# Mutating a nanobody against TolA

The target was TolA, a cell envelope integrity protein from Gammaproteobacteria. Its binding site combined an exposed β-strand edge with the face of a neighbouring helix. All structures and binding effects described here were computed, not measured.

Target sequence: MEAERAAEQAGQRRPESVSSSASGADINNYVNTIRATIQRRLDASKYAGQRCSLTLHLSRDGTVQAVDHLTGDDNLCNDALAAIYEIDKFPSPPSDGVYAVFKDATLSLRL

Starting nanobody: DVQLVESGGGLVQPGGSLRLSCAASGFSFSSYNMGWFRQAPGKEREFIGSIEADGGFIFYAVSEKGRFTISRDNSKNTLYLQMNSLRPEDTAVYYCAAGRYGNGDYFEYWGQGTLVTVSS

Here is the predicted structure of the unmutated complex.
Amino acid sequence: MEAERAAEQAGQRRPESVSSSASGADINNYVNTIRATIQRRLDASKYAGQRCSLTLHLSRDGTVQAVDHLTGDDNLCNDALAAIYEIDKFPSPPSDGVYAVFKDATLSLRL
Amino acid sequence: DVQLVESGGGLVQPGGSLRLSCAASGFSFSSYNMGWFRQAPGKEREFIGSIEADGGFIFYAVSEKGRFTISRDNSKNTLYLQMNSLRPEDTAVYYCAAGRYGNGDYFEYWGQGTLVTVSS
Repeated sequence: MEAERAAEQAGQRRPESVSSSASGADINNYVNTIRATIQRRLDASKYAGQRCSLTLHLSRDGTVQAVDHLTGDDNLCNDALAAIYEIDKFPSPPSDGVYAVFKDATLSLRL
Repeated sequence: DVQLVESGGGLVQPGGSLRLSCAASGFSFSSYNMGWFRQAPGKEREFIGSIEADGGFIFYAVSEKGRFTISRDNSKNTLYLQMNSLRPEDTAVYYCAAGRYGNGDYFEYWGQGTLVTVSS
């Protein structure tokens, strides 16, 4: 009963009605920006079936500060690392809330 | 009719694991990016991560630190969230959401949520 009521109250605060620091649209837009920027520098056909996971560290203006915790297939991971450092600066996060989500974000590539 | 239905929530002890599912119907699932969000009582909605329509790109918000894994099975129209090493602060209603490429990048469909409670 009480767990069901708590779930209903949380559901009544549906994401489409309230967002204070980062909307779902802003988050999805920035994810797509990061993805597209990286993918323009990778030939996906070279990595069929390969995976790479890494952590991307960004400054508030979108500058790449570091990439670490790379795990996966060496070919894809090495090329993804090189691509990210060639980018050097992603488009700036549109708000402080979006930056807080993505400043130390983990990306997983499965090509 | 578009439906996103989350399941797999429940009560779990700290350090435990849960696997959430999001069953989708009424739209072309394989054409949509999917995301997981959560909202704790009295807190703002928090983005967990997202997965591209074909599964080729998965993104995780910083707060997850490798404890969560997002996957999808386009043949079953189902999105998954594997949650490991659960902590009391993971207590929330978990929502899946769907958004299309090239449509303003909005999450246009949302589920009603499944409650996860992490407590002794």

Numbering runs sequentially along each chain rather than by an antibody scheme, and residues belong to the nanobody unless marked as TolA's.

In the starting model, Gly56, Ile58 and Tyr60 formed backbone hydrogen bonds with TolA Arg110, Ser108 and Thr106. Phe57 and Phe59 lay against both strand and helix, while CDR3 followed the helix from TolA Gly24 to Arg35. Each step mutated the parent sequence, meaning the best design so far, which changed only where stated.

## Step 1: Y106V

Tyr106 in CDR3, which rested on TolA Ala25, became valine. Predicted binding was about the same. Valine still touched that alanine, although the pose shifted and framework contacts with TolA Ser20 and Pro15 were lost. This small contact apparently did not require a ring.

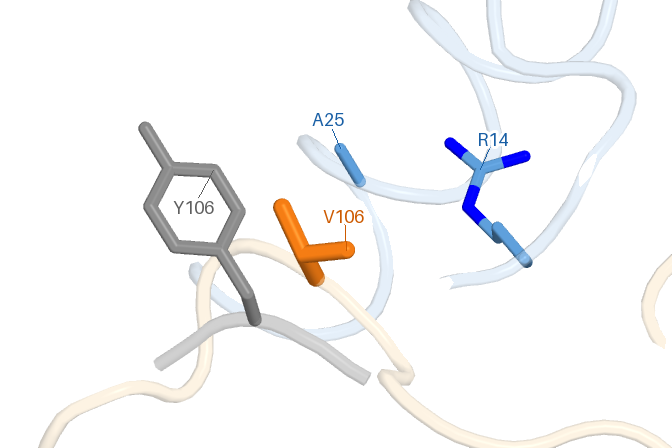
Y106V near TolA Arg14 and Ala25, with the old side chain in gray, the new one in orange and target residues in blue. In every panel, a dashed line is a polar contact in that particular model; the text counts only contacts that most of the models share.

## Step 2: N33E

Asn33 in CDR1, which only grazed TolA Asn28 and Asn32, was changed to glutamate. The variant came out level in the prediction. Glu33 formed a salt bridge with TolA Arg35, and the shifted pose gained CDR3 contacts while losing framework ones, so the effects may have cancelled.

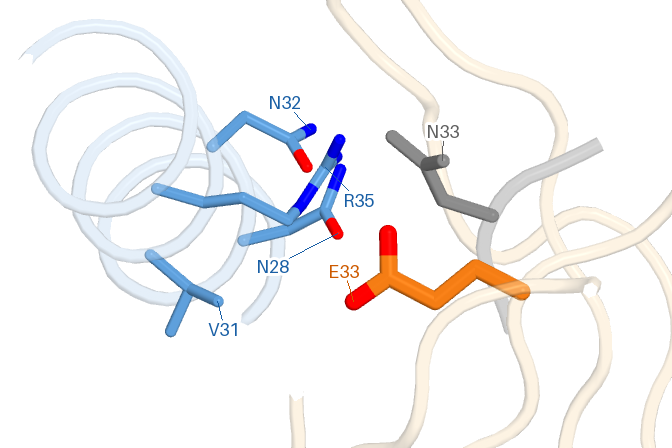
N33E beside TolA Asn28, Val31, Asn32 and Arg35.

## Step 3: G99S

Serine replaced Gly99, a CDR3 residue with no consistent target contact. This variant was predicted to bind better and became the parent sequence. Ser99 made a hydrogen bond to TolA Asn28. A small polar side chain probably suited the space beside the helix, and replacing glycine may also have steadied the loop.

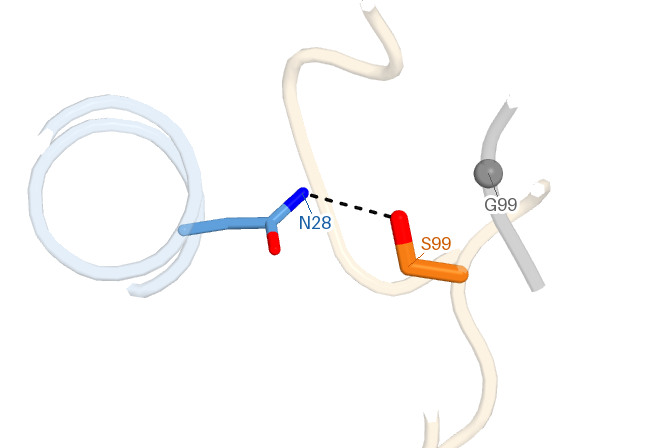
G99S next to TolA Asn28.

## Step 4: F59S/Y106N

Phe59 in CDR2, seated against TolA Val31, Ile34 and Leu107, became serine, while Tyr106, on TolA Ala25, became asparagine. The modelled interaction got much weaker, and no reliable pose emerged. Stripping a large ring from a hydrophobic patch was the likeliest cause, though the two mutations were not separated.

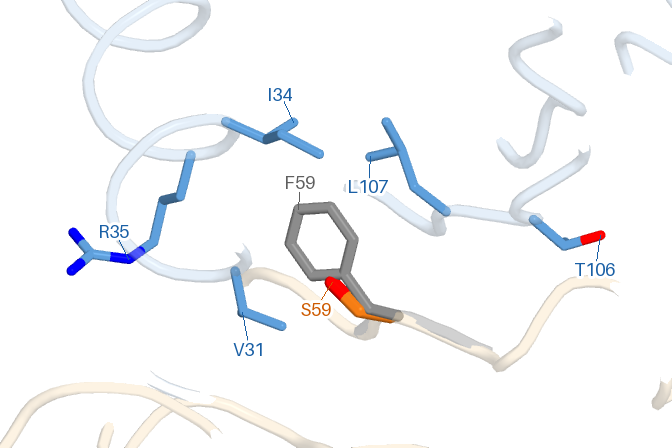
F59S, with the variant laid onto the earlier pose, among TolA Val31, Ile34, Arg35, Thr106 and Leu107.

## Step 5: Y101F

Tyr101 in CDR3, in marginal contact with TolA Arg35, lost its hydroxyl by becoming phenylalanine. The prediction hardly moved. Phe101 had no persistent partner on the target, suggesting that the hydroxyl had contributed little.

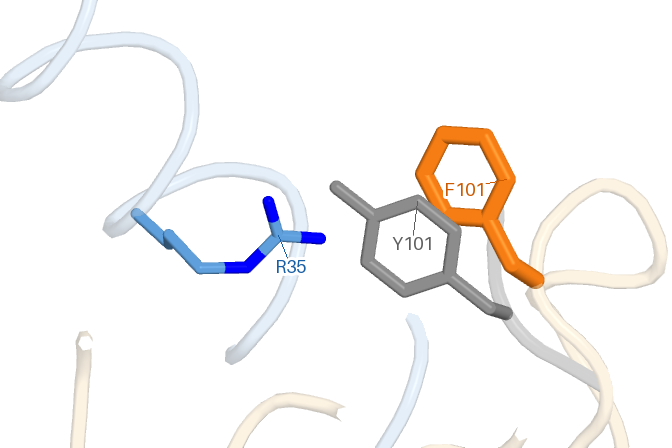
Y101F near TolA Arg35.

## Step 6: S50D/G104L

Ser50 in CDR2, which brushed TolA Val31, became aspartate. Gly104 in CDR3, whose backbone hydrogen-bonded to TolA Asn28, became leucine. The pair came out behind in the prediction.

In a shifted pose, Asp50 pressed against TolA Val31 and formed a salt bridge with TolA Arg35. Leu104 merely skimmed TolA Asn29, and Val62 lost its backbone bond to TolA Val101. Placing a charge against valine, or losing glycine's flexibility, may have outweighed the new bridge.

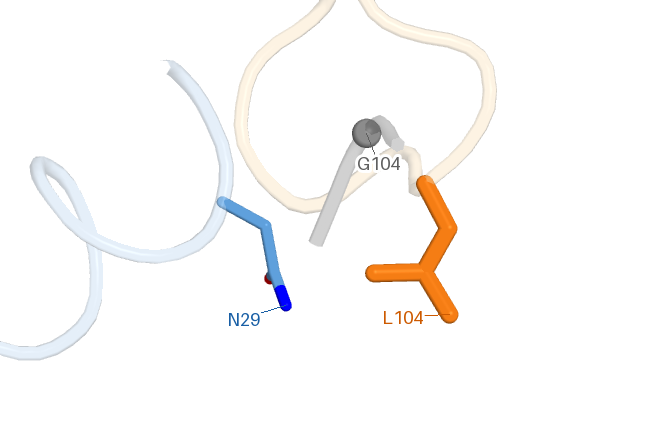
G104L near TolA Asn29, with the old binder laid onto the new pose.

## Step 7: S50N

Ser50, at the edge of TolA Val31, was now changed alone, to asparagine. The mutation was expected to hurt binding. The pose was too uncertain to give contacts, but both larger polar residues tried here had appeared in poorer variants, hinting at limited room.

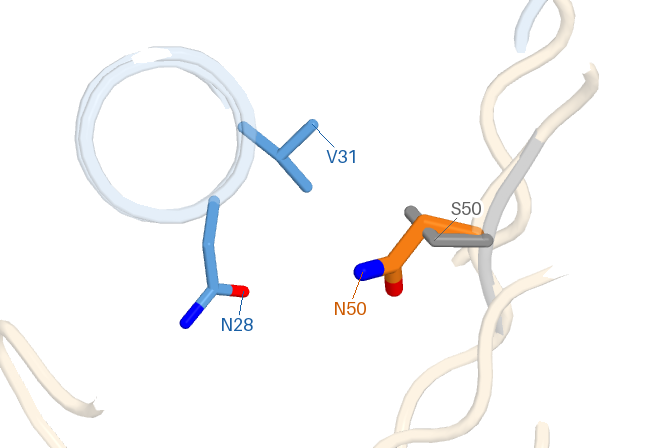
S50N, with the variant superimposed on the earlier pose, near TolA Asn28 and Val31.

## Step 8: E52K

Glu52 in CDR2, which lay against TolA Arg35 in a salt bridge, became lysine. The variant was predicted to bind far worse and could not be placed with confidence. Repulsion between the lysine and the positively charged arginine was a plausible reason.

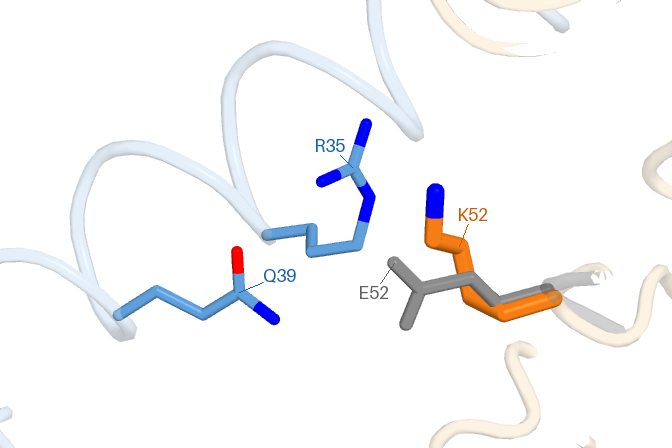
E52K, with the variant laid onto the earlier pose, beside TolA Arg35 and Gln39.

## Step 9: G55S/F107Y

Gly55 in CDR2, lightly touching TolA Arg110, became serine, and Phe107 in CDR3, resting on TolA Asn28, became tyrosine. The modelled interaction got weaker.

The pose moved, leaving Ser55 with the same faint contact and Tyr107 only grazing TolA Gly24 and Asn28. Glycine may have favored the turn leading into the paired strand, but neither mutation was tested alone.

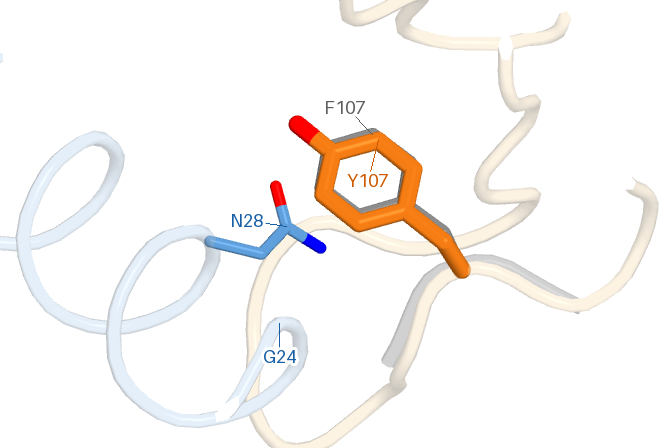
F107Y beside TolA Gly24 and Asn28.

## Step 10: D105Y

Tyrosine replaced Asp105, a CDR3 residue loosely touching TolA Gly24, Ala25, Asp26, Asn28 and Asn29. This variant fell far behind in the prediction, with no dependable pose. A short acidic side chain often suits the start of a helix, where a bulky ring may have been hard to fit.

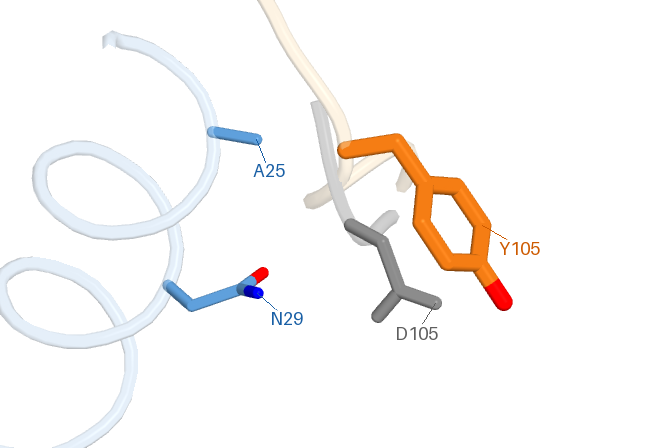
D105Y near TolA Ala25 and Asn29.

## Step 11: Y106F

Tyr106, still against TolA Ala25, was changed to phenylalanine. Expected binding was essentially unchanged. The ring kept the same contact, so the hydroxyl seemed dispensable, as it had with valine.

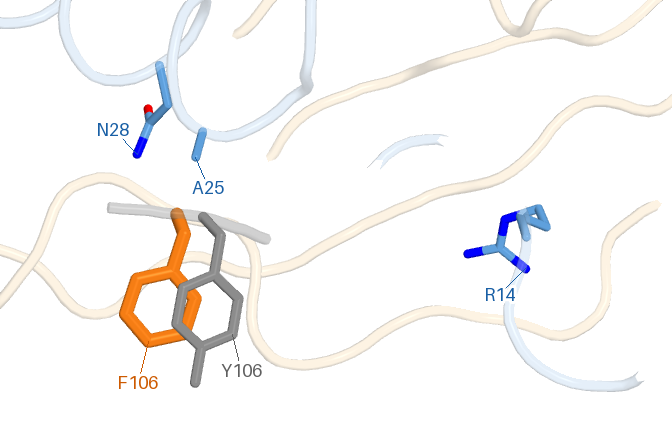
Y106F with TolA Arg14, Ala25 and Asn28.

## Step 12: G102W

Gly102 in CDR3, whose backbone hydrogen-bonded to TolA Asn32, became tryptophan. The mutation was expected neither to help nor to hurt. The bond disappeared and the indole only brushed TolA Arg35, suggesting that this position had room for bulk but offered it little to hold.

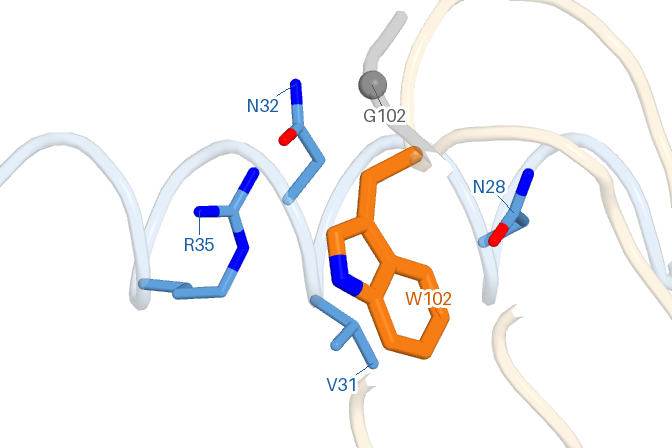
G102W near TolA Asn28, Val31, Asn32 and Arg35, with the old binder laid onto the new pose.

## Step 13: Y106N/F107Y

Tyr106, on TolA Ala25, became asparagine, and Phe107, on TolA Asn28, became tyrosine. The pair came out ahead in the prediction and joined G99S in the parent sequence.

Both new residues kept the old partners, so the contacts did not explain the gain. More polar side chains may have suited this end of the helix. Each mutation had earlier appeared in a losing pair, which showed how poorly a double mutant can report on its parts.

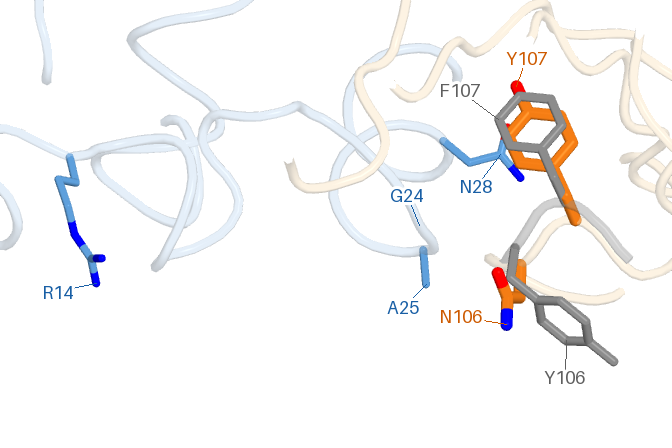
Y106N/F107Y beside TolA Arg14, Gly24, Ala25 and Asn28.

## Step 14: E52N/S99T

Glu52, salt-bridged to TolA Arg35, became asparagine, while Ser99, hydrogen-bonded to TolA Asn28, became threonine. The modelled interaction stayed about as strong.

Asn52 still lay against the arginine without the bridge, Thr99 only grazed TolA Asn28, and Glu44 lost a hydrogen bond to TolA Ser21. Neither the salt bridge nor the serine's bond seemed essential when compact polar residues took their place.

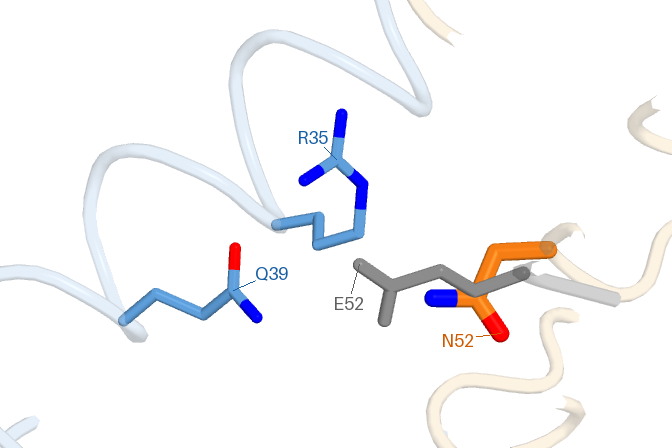
E52N next to TolA Arg35 and Gln39.

## Step 15: F57I

Phe57 in CDR2, lying across TolA Arg35, Gln39 and Leu109, was replaced by isoleucine. Predicted binding became much worse, and the pose was unresolved. Hydrophobicity alone was apparently insufficient: a shorter, branched side chain probably could not span helix and strand as the flat ring had.

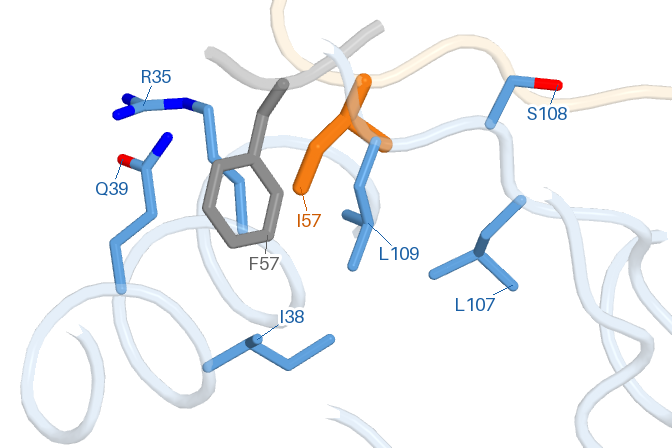
F57I among TolA Arg35, Ile38, Gln39, Leu107, Ser108 and Leu109.

## Step 16: F59Y/S99F

Phe59, against TolA Val31, Ile34 and Leu107, became tyrosine, and Ser99, bonded to TolA Asn28, became phenylalanine. Together they were expected to hurt binding greatly.

In a shifted pose, Tyr59 exchanged TolA Ile34 for TolA Phe102 and Ala105, while Phe99 leaned on TolA Gly24 and Asn28 without the hydrogen bond. Phe47 lost contact with TolA Phe102, and Val62 lost its backbone bond to TolA Val101. A hydroxyl in the hydrophobic patch, extra bulk at position 99, or both may have displaced the nanobody.

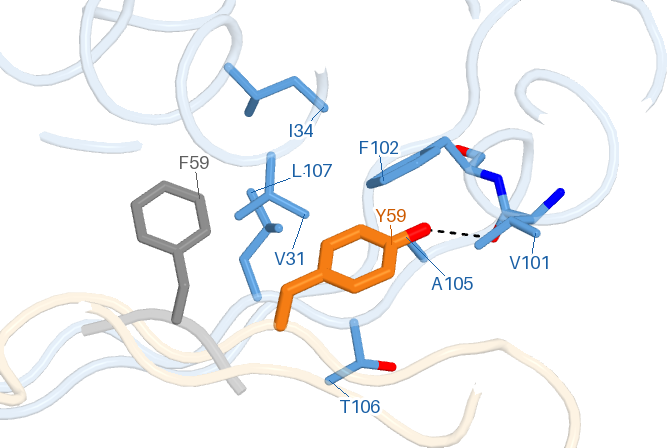
F59Y among TolA Val31, Ile34, Val101, Phe102, Ala105, Thr106 and Leu107.

## Step 17: Y101E

Tyr101, by now without a stable target contact, became glutamate. The modelled interaction got stronger, and the mutation entered the parent sequence.

Glu101 had no lasting partner either, and Glu44 lost its bond to TolA Ser21, so direct contacts gave no explanation. Longer-range attraction to TolA Arg35 was one possibility, consistent with uncharged phenylalanine having made little difference here.

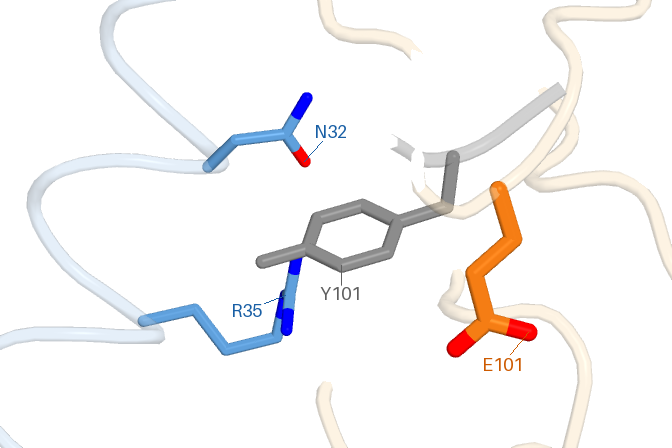
Y101E near TolA Asn32 and Arg35.

## Step 18: D105H

Asp105, whose backbone hydrogen-bonded to TolA Asn28, became histidine. The variant was predicted to bind worse. The backbone bond survived, while the pose shifted and Arg45 moved away from the like charge of TolA Arg14. These contacts did not account for the loss, but both histidine and tyrosine pointed to a preference for aspartate's size or charge.

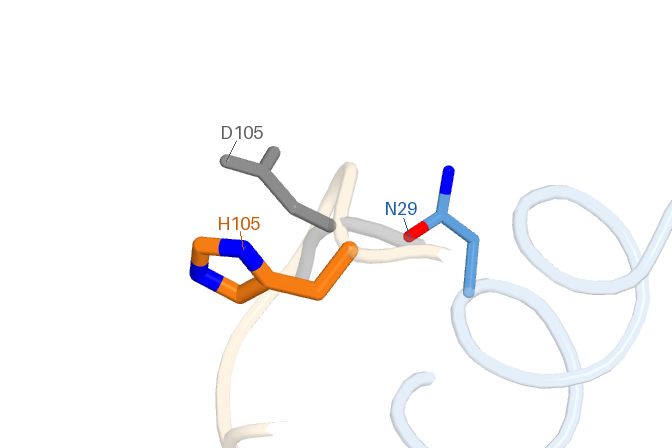
D105H beside TolA Asn29.

## The final design

The best design came from step 17 and carried G99S/Y101E/Y106N/F107Y, all in CDR3. It was predicted to bind far better than the starting nanobody. In its confidently modelled interface, Ser99 hydrogen-bonded to TolA Asn28, Asn106 hydrogen-bonded to the backbone of TolA Ala25, and Tyr107 rested on TolA Gly24 and Asn28.

Final sequence: DVQLVESGGGLVQPGGSLRLSCAASGFSFSSYNMGWFRQAPGKEREFIGSIEADGGFIFYAVSEKGRFTISRDNSKNTLYLQMNSLRPEDTAVYYCAASREGNGDNYEYWGQGTLVTVSS

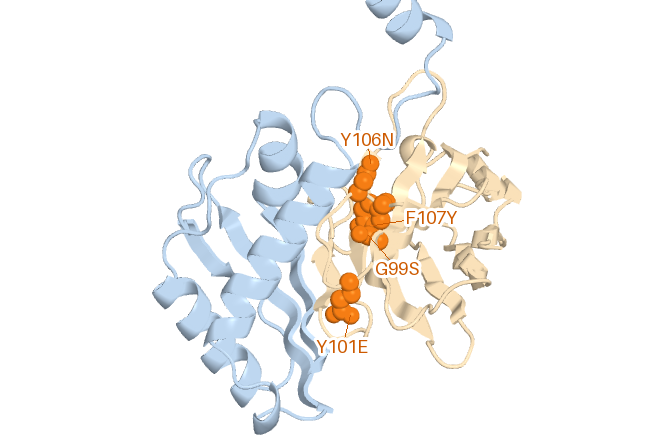
The whole final complex, with TolA in pale blue, the nanobody in pale orange and side chains that differ from the start as orange spheres.

## What TolA wants from a binder

The predictions favored keeping the backbone pairing of Gly56, Ile58 and Tyr60 with TolA's strand, along with phenylalanines at 57 and 59 to cover the hydrophobic surface between strand and helix. Phe47 and Val62 extended the interface around TolA Val101.

Along the helix, they favored a small polar residue at 99, aspartate at 105, and Asn106 together with Tyr107. Near TolA Arg35, glutamate was preferred at 101, while position 52 accepted glutamate or, alongside Thr99, asparagine.

The predictions argued against a positive charge at 52, isoleucine at 57, rings at 105 and larger polar residues at 50. Replacing Phe59, Gly55 or Gly104, or putting a ring at 99, also looked unfavorable, though only paired mutations supplied that evidence.